# Fitting a minibinder to a periplasmic heavy metal sensor

How can a binder cover greasy side chains when they lie among lysines, arginines and histidines? That is the problem posed by this helical site on a periplasmic heavy metal sensor from the Bacteroidota/Chlorobiota group. Nothing here has been made or tested: structures and binding effects alike are predictions.

Target sequence: MKHTIFSLLIIFLISGHLFAQPGMNAQKRKEIKEMQLKYIINKLQLTNKEKNEFVPIYKNFTAEREKFFTEKHKTMRNFKQNSLNMSDQDLLNLADKFVNIDLQLAQLDKQYNEKFKKVLPPIKIILLYQAENEFKRELIKKMHHKQMKKMPPK

Starting 71-residue binder: DDIEEEAREFIAEFFKRMEKVEKIKKKKLKKGEMTEEEGEELVERALNEYSELLDDNDAIELAIILMNEDQ

Here is the predicted structure of the unmutated complex.
């Protein structure tokens, strides 16, 4: 199963080979989000009714979560670029900001967990959270696989 | 651009870390200080740690980089 998702990704890369076109990254981002959604739908074995009710909720969830992750990335980049010029107070404010972003993410997760309860059987809520983590593990495994191809066998 | 650079730094750090993990595994296997199963668990633990560092934005950007690198 896991190779099916990444096999589709590899085939797309070969056929959609536009070599460093900026607009293609935006299109690829959209396609990856669709692949992740399809991965989740498959892993949860959603019925048509469940899919119709779940998908809009999940898309809203990930869109809101993306805003907080974007803020977290911007905050980390600001630290990496400006740390030598930051006062102790700047650093304390930054620490508060990191903790507050994580709190907001947890609050968002709690809100949407309640919404998922209204449209999914309980087991499929657990499977949702597992499928999200598994998708990320598949990406990390793909990176490791590419690395092992570069290493001589022993 | 800034996001792509950060993802490439993550990949570079990941490769460096996993190379160290594989070298440690190889050394201990050769010395008989580790079984093959323990070696596989060491690698899997490291991979899990990295997967936990990825949020949704990280995962998407990483996937884009992997798609571009296969060109």
């Amino acid at each position: 199963m896991k190779h099916t998702i990444f096999s589709l990704l590899i085939i797309f890369l070969i056929s959609g080979h536009l070599f460093a076109q900026p607009g293609m990254n935006a299109q690829k981002r959209k396609e990856i989000k669709e692949m992740q959604l399809k991965y989740i739908i498959n892993k949860l074995q959603l019925t048509n009714k469940e899919k119709n009710e779940f998908v809009p909720i999940y898309k809203n969830f990930t869109a809101e979560r993306e805003k907080f992750f974007t803020e977290k990335h911007k905050t980390m980049r600001n630290f990496k670029q400006n740390s030598l010029n930051m006062s102790d107070q700047d650093l304390l404010n930054l620490a508060d900001k990191f903790v507050n972003i994580d709190l907001q993410l947890a609050q968002l997760d709690k809100q949407y967990n309640e919404k998922f309860k209204k449209v999914l059987p309980p087991i499929k809520i657990i499977l949702l959270y597992q499928a999200e983590n598994e998708f990320k593990r598949e990406l990390i495994k793909k990176m490791h696989h590419k690395q092992m191809k570069k290493m001589p066998p022993k | 651009d800034d996001i792509e650079e950060e993802a490439r730094e993550f990949i570079a750090e990941f490769f460096k870390r996993m190379e160290k993990v594989e070298k440690i595994k190889k050394k201990k296997l050769k010395k008989g200080e580790m079984t093959e199963e323990e070696g596989e668990e060491l690698v899997e633990r490291a991979l899990n740690e990295y997967s936990e560092l990825l949020d949704d934005n990280d995962a998407i950007e990483l996937a884009i980089i992997l798609m571009n690198e296969d060109q």

Each design adds a mutation to the incumbent, the best binder so far, and is compared with it.

## 1. L47->E

Q: Binder L47, in helix 2, rests against target I140 and H144. Is L47->E predicted to lose affinity?

A: No, predicted affinity rises, and this becomes the incumbent. Glutamate still touches I140, reaches target K141 and hydrogen-bonds to H144. It probably suits this partly greasy, partly basic spot.

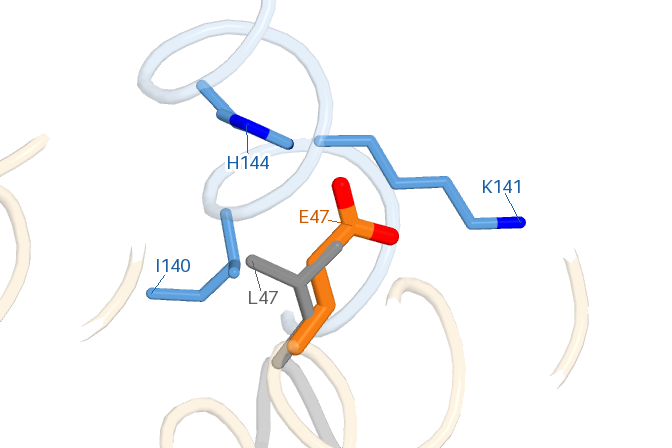
L47->E beside target I140, K141 and H144, with the old side chain gray, the new one orange and target residues blue. Dashes in these pictures mark polar contacts in a single prediction; the text counts only contacts that most of the models share.

## 2. E69->Q

Q: Binder E69, in helix 3, grazes target K146 and K150. In your view, does E69->Q improve modelled binding?

A: No, modelled binding worsens, so E69 stays. Glutamine only brushes K146. Removing the charge may cost a longer-range attraction to the lysines.

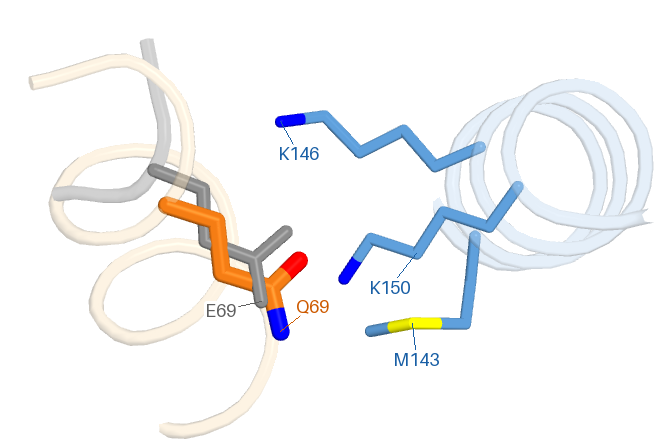
E69->Q with target M143, K146 and K150.

## 3. D55->Q

Q: Binder loop residue D55 touches target F69 and hydrogen-bonds to H73. What is your call on D55->Q: keep, cut or indifferent?

A: Cut; predicted binding worsens. Glutamine retains F69 but loses H73, and binder N57 loses its bond to target T70. The shorter, charged aspartate seems to position this loop better.

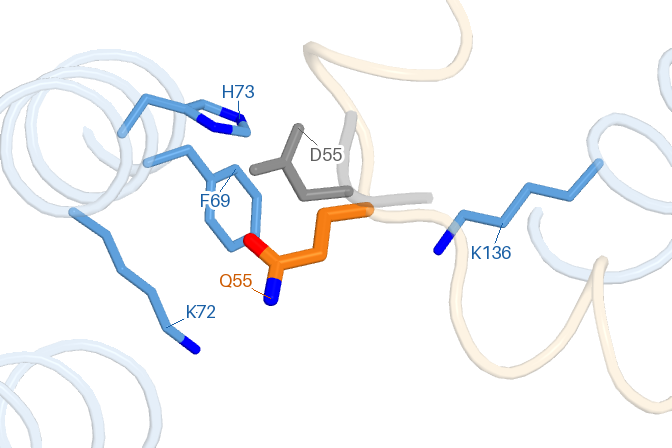
D55->Q with target F69, K72, H73 and K136.

## 4. F15->R

Q: Binder F15, in helix 1, contacts target M143 and Q147, with a backbone hydrogen bond to the latter. Is F15->R predicted to bind more weakly or more strongly?

A: Probably neither; the predictions are roughly equal, and F15 remains. Arginine gives up M143 and nears target K150, a like charge, but both Q147 interactions survive, which may be enough.

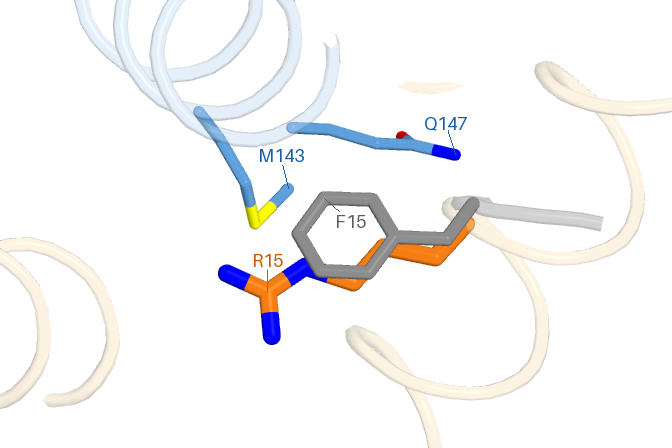
F15->R with target M143 and Q147.

## 5. E47->W

Q: Binder E47 touches target I140 and K141 and hydrogen-bonds to H144. Does E47->W lose computed affinity?

A: Yes, computed affinity falls sharply, so E47 stays. Tryptophan meets target I140, M143, H144 and Q147, but the hydrogen bond goes and the binder shifts, pulling its F10 off I140. The ring is probably too bulky for the original fit.

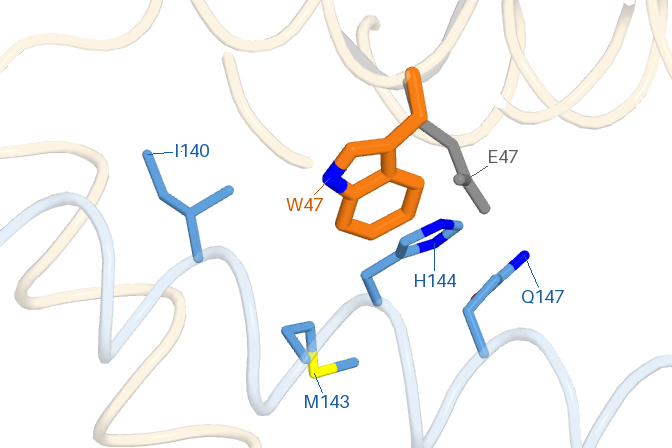
E47->W with target I140, M143, H144 and Q147, the old binder overlaid on the new pose.

## 6. L66->M

Q: Binder L66, in helix 3, lies against target K142, M143 and K146, with a backbone hydrogen bond to K146. Is L66->M expected to stick better?

A: No, predicted binding hardly moves, and L66 remains. Methionine preserves those contacts and adds target L139, which binder A63 loses. The two hydrophobic chains appear interchangeable.

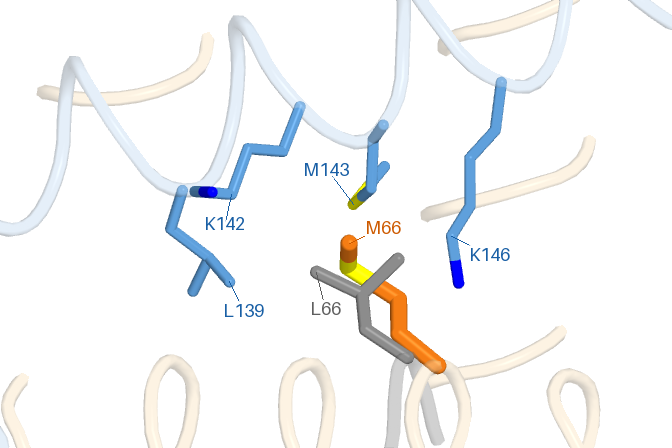
L66->M with target L139, K142, M143 and K146.

## 7. L66->K

Q: Binder L66 still sits against target K142, M143 and K146. Keep, cut or indifferent on L66->K?

A: Cut; modelled binding is much worse. Lysine retains only M143, loses the backbone bond and approaches target K150. Repulsion from this lysine-rich stretch is a likely cause.

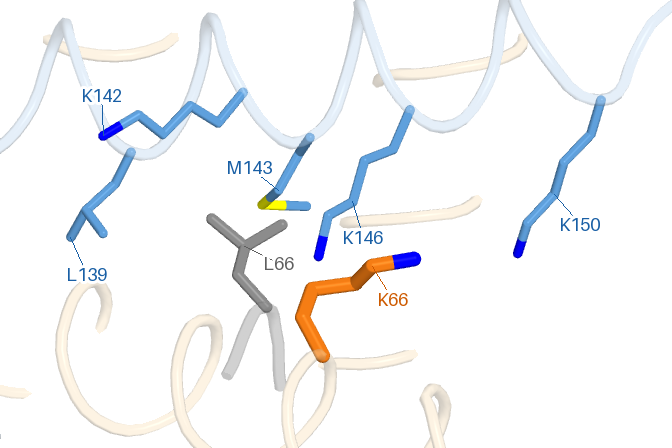
L66->K with target L139, K142, M143, K146 and K150.

## 8. A63->I

Q: Binder A63, in helix 3, touches target I32 and L139. Would A63->I be expected to bind more weakly or more strongly?

A: Probably neither; the prediction is about level, so A63 stays. Isoleucine holds both contacts and adds target F135. There is apparently room here, but little reward for filling it.

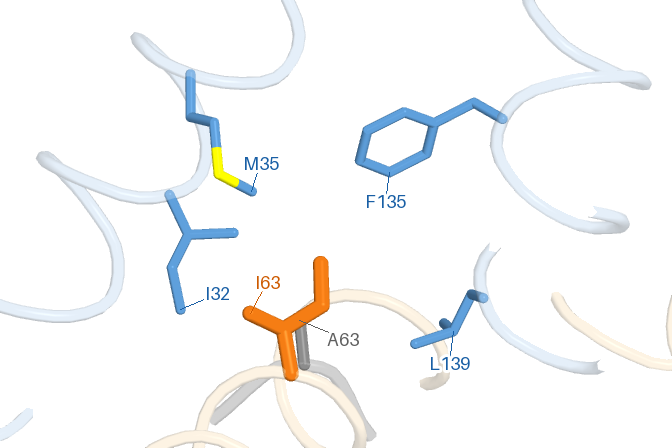
A63->I with target I32, M35, F135 and L139.

## 9. E61->R

Q: Binder E61, in helix 3, forms a salt bridge with target R29. Is E61->R predicted to lose affinity?

A: Yes, predicted affinity drops, and E61 is retained. Arginine hydrogen-bonds to target H73 instead, which seemingly cannot replace the lost charge pair.

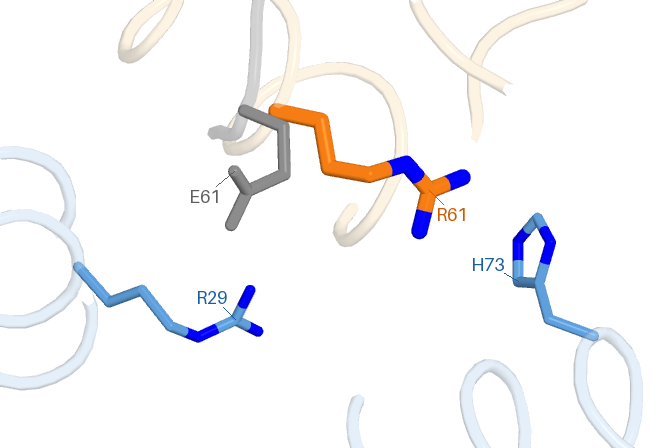
E61->R with target R29 and H73.

## 10. F15->Y

Q: Binder F15 touches target M143 and Q147, its backbone bonded to Q147. In your view, does F15->Y improve modelled binding?

A: Yes, modelled binding improves, giving a new incumbent. Tyrosine keeps the Q147 interactions and loses M143, while binder E69 gains a salt bridge to target K146. That distant bridge may help, but tyrosine's own contacts do not explain the gain.

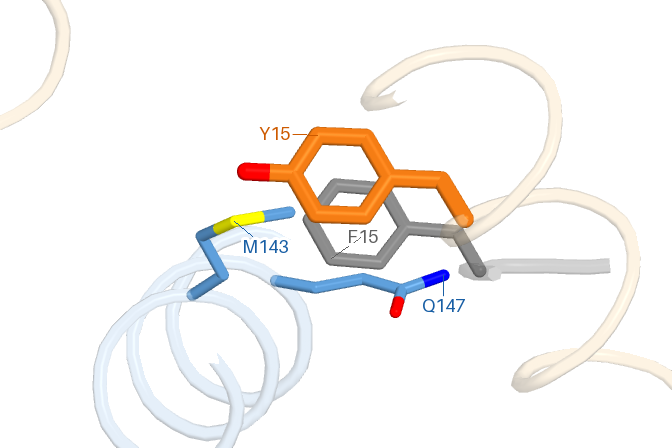
F15->Y with target M143 and Q147.

## 11. L54->D

Q: Binder loop residue L54 nestles against target K136 and I140, with a backbone hydrogen bond to K136. What is your call on L54->D?

A: Cut; predicted binding falls steeply. Aspartate merely skims K136, the binder shifts, and its D56 loses a salt bridge to target R65. Leucine probably anchors the loop through hydrophobic contact that a short acid cannot supply.

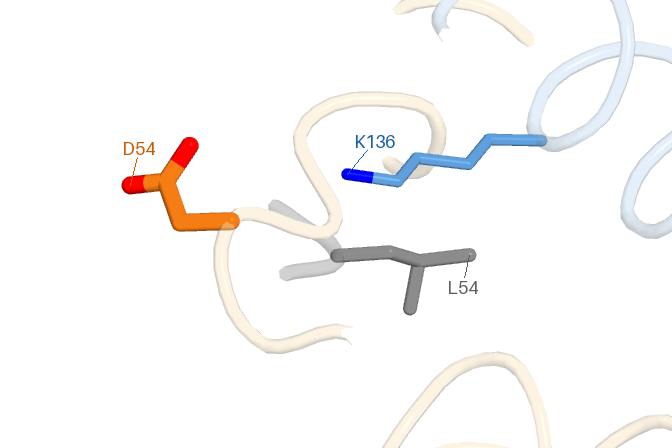
L54->D with target K136, the old binder overlaid on the new pose.

## 12. S51->R

Q: Binder S51, in helix 2, fits against target K136, R137 and I140. Is S51->R predicted to bind more weakly or more strongly?

A: Much more weakly, by prediction, so S51 stays. Arginine keeps K136 and R137 but loses I140, and binder E47 parts from target K141. A long cation likely suffers both crowding and repulsion here.

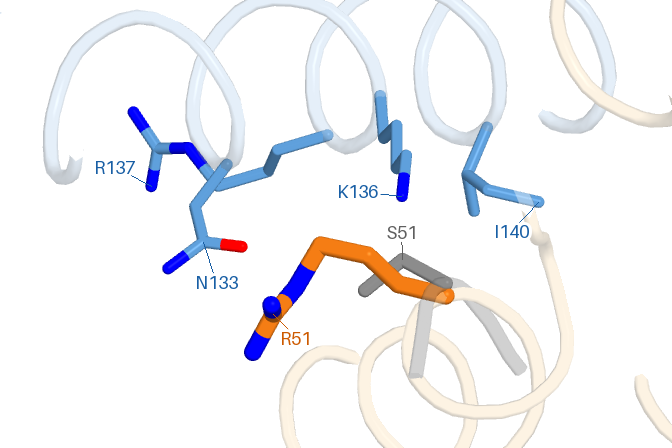
S51->R with target N133, K136, R137 and I140.

## 13. D58->L

Q: Binder D58, early in helix 3, hydrogen-bonds to target H73. Does D58->L lose modelled affinity?

A: No, modelled affinity rises, and this takes over as incumbent. Leucine scarcely reaches H73, but binder I3 and D55 gain contact with it, while binder D2 trades its salt bridge to target R77 for a backbone bond. The benefit may come from this resettling, though the contacts leave it unclear.

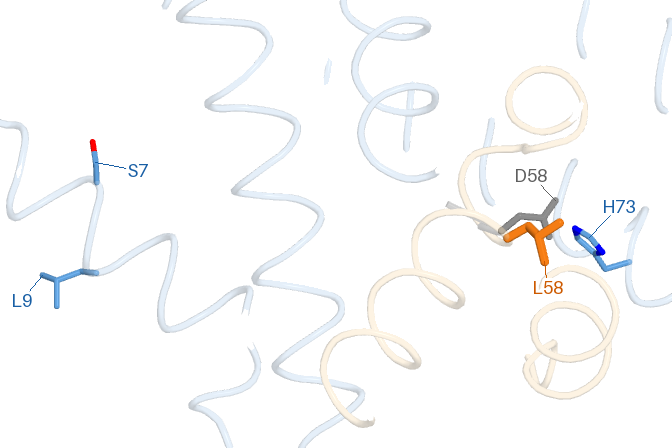
D58->L with target S7, L9 and H73.

## 14. I60->E

Q: Binder I60, in helix 3, leans on target R29, I32 and K33. In your view, does I60->E improve predicted binding?

A: No, predicted binding stays about where it was, and I60 remains. Glutamate still touches I32 and forms salt bridges to R29 and K33, but sits near target E66. Attraction and repulsion may cancel.

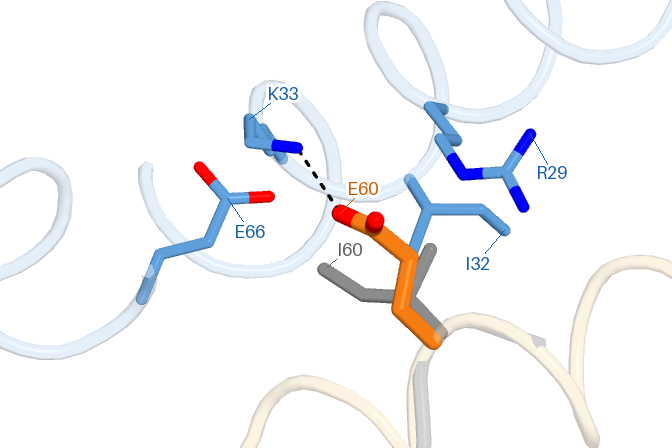
I60->E with target R29, I32, K33 and E66.

## 15. L66->W

Q: Binder L66 now contacts target M143 and K146, its backbone bonded to K146. Keep, cut or indifferent on L66->W?

A: Indifferent; computed binding is flat, so L66 stays. Tryptophan preserves these interactions and hydrogen-bonds to the backbone of target K142, while binder F10 loses M143. With methionine also tolerated and lysine not, uncharged hydrophobic character seems to matter more than size.

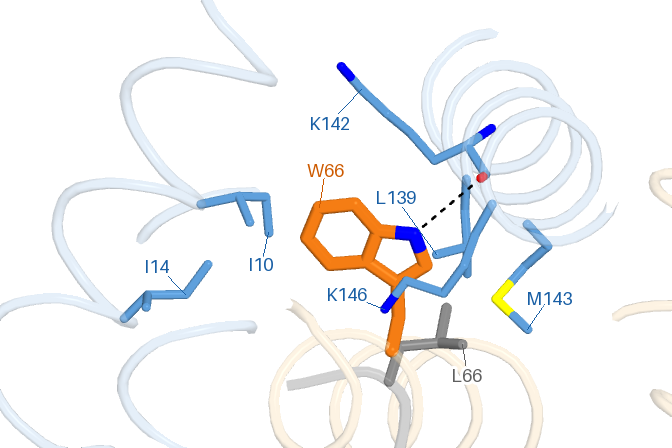
L66->W with target L139, K142, M143 and K146.

## 16. N57->D

Q: Binder N57, in helix 3, touches target E66 and F69 and hydrogen-bonds to T70 and the E66 backbone. Would N57->D be expected to bind more weakly or more strongly?

A: Predicted binding is weaker, so N57 stays. Aspartate retains F69 and T70 and gains a salt bridge to target R29, but loses the E66 bond. It lacks asparagine's hydrogen-bond donor and puts a negative charge beside E66, which plausibly outweighs the bridge.

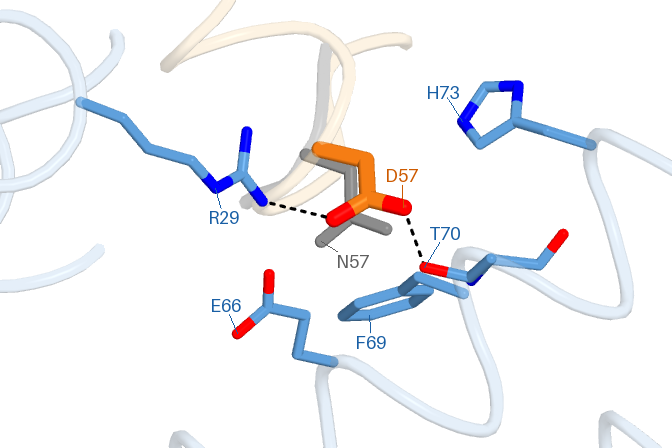
N57->D with target R29, E66, F69, T70 and H73.

## 17. L54->P

Q: Binder L54 covers target K136 and I140, its backbone bonded to K136. Is L54->P predicted to lose affinity?

A: Yes, predicted affinity plunges, and L54 is retained. Proline keeps the backbone bond but loses both side-chain contacts. Together with the aspartate result, this suggests that leucine's side chain is what holds the loop in place.

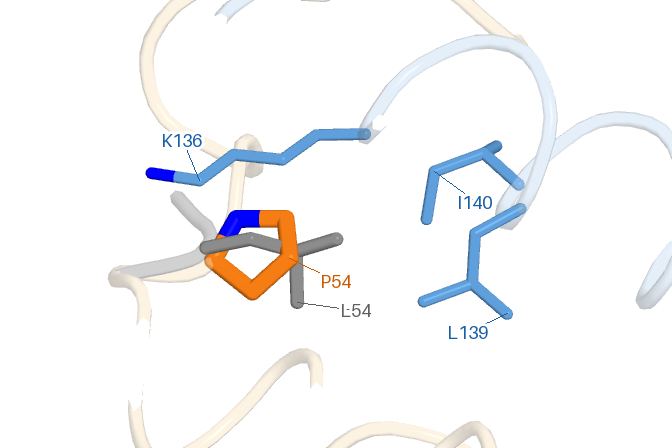
L54->P with target K136, L139 and I140.

## What this target wants

The best design carries F15->Y + L47->E + D58->L and is predicted to bind far better than the starting binder.

Final sequence: DDIEEEAREFIAEFYKRMEKVEKIKKKKLKKGEMTEEEGEELVERAENEYSELLDDNLAIELAIILMNEDQ

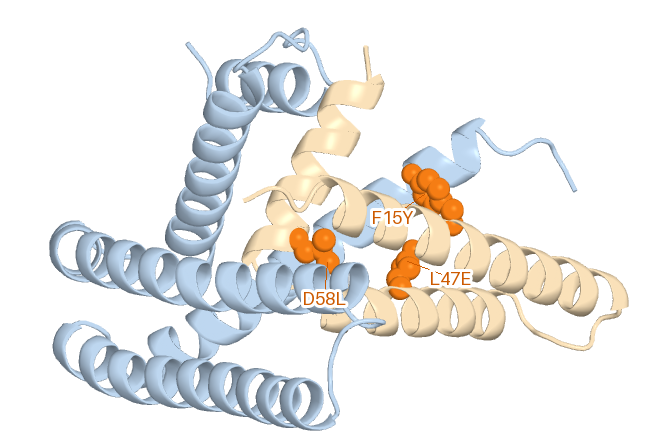
The final complex, with the target pale blue, the binder pale orange and side chains that differ from the start as orange spheres.

The predictions favor hydrophobic cover over target I140 and M143, supplied by binder F10, F14, L54, L62 and L66. Of those varied, position 54 prefers leucine, while 66 also accepts methionine or tryptophan. Against target I32, binder positions 60 and 63 tolerate the changes tried, without gain.

Around these patches, the predictions favor binder acids: E47 by target K141 and H144, D55 by H73, E61 by R29, and E69 by K146 and K150. They also favor a small serine at binder position 51, neutral asparagine at 57, tyrosine at 15 and leucine at 58, the last two for uncertain reasons.

They argue against positive charge at binder positions 51, 61 and 66, tryptophan at 47, and aspartate at 54 or 57. Even on this basic surface, an added acid is not automatically a predicted gain.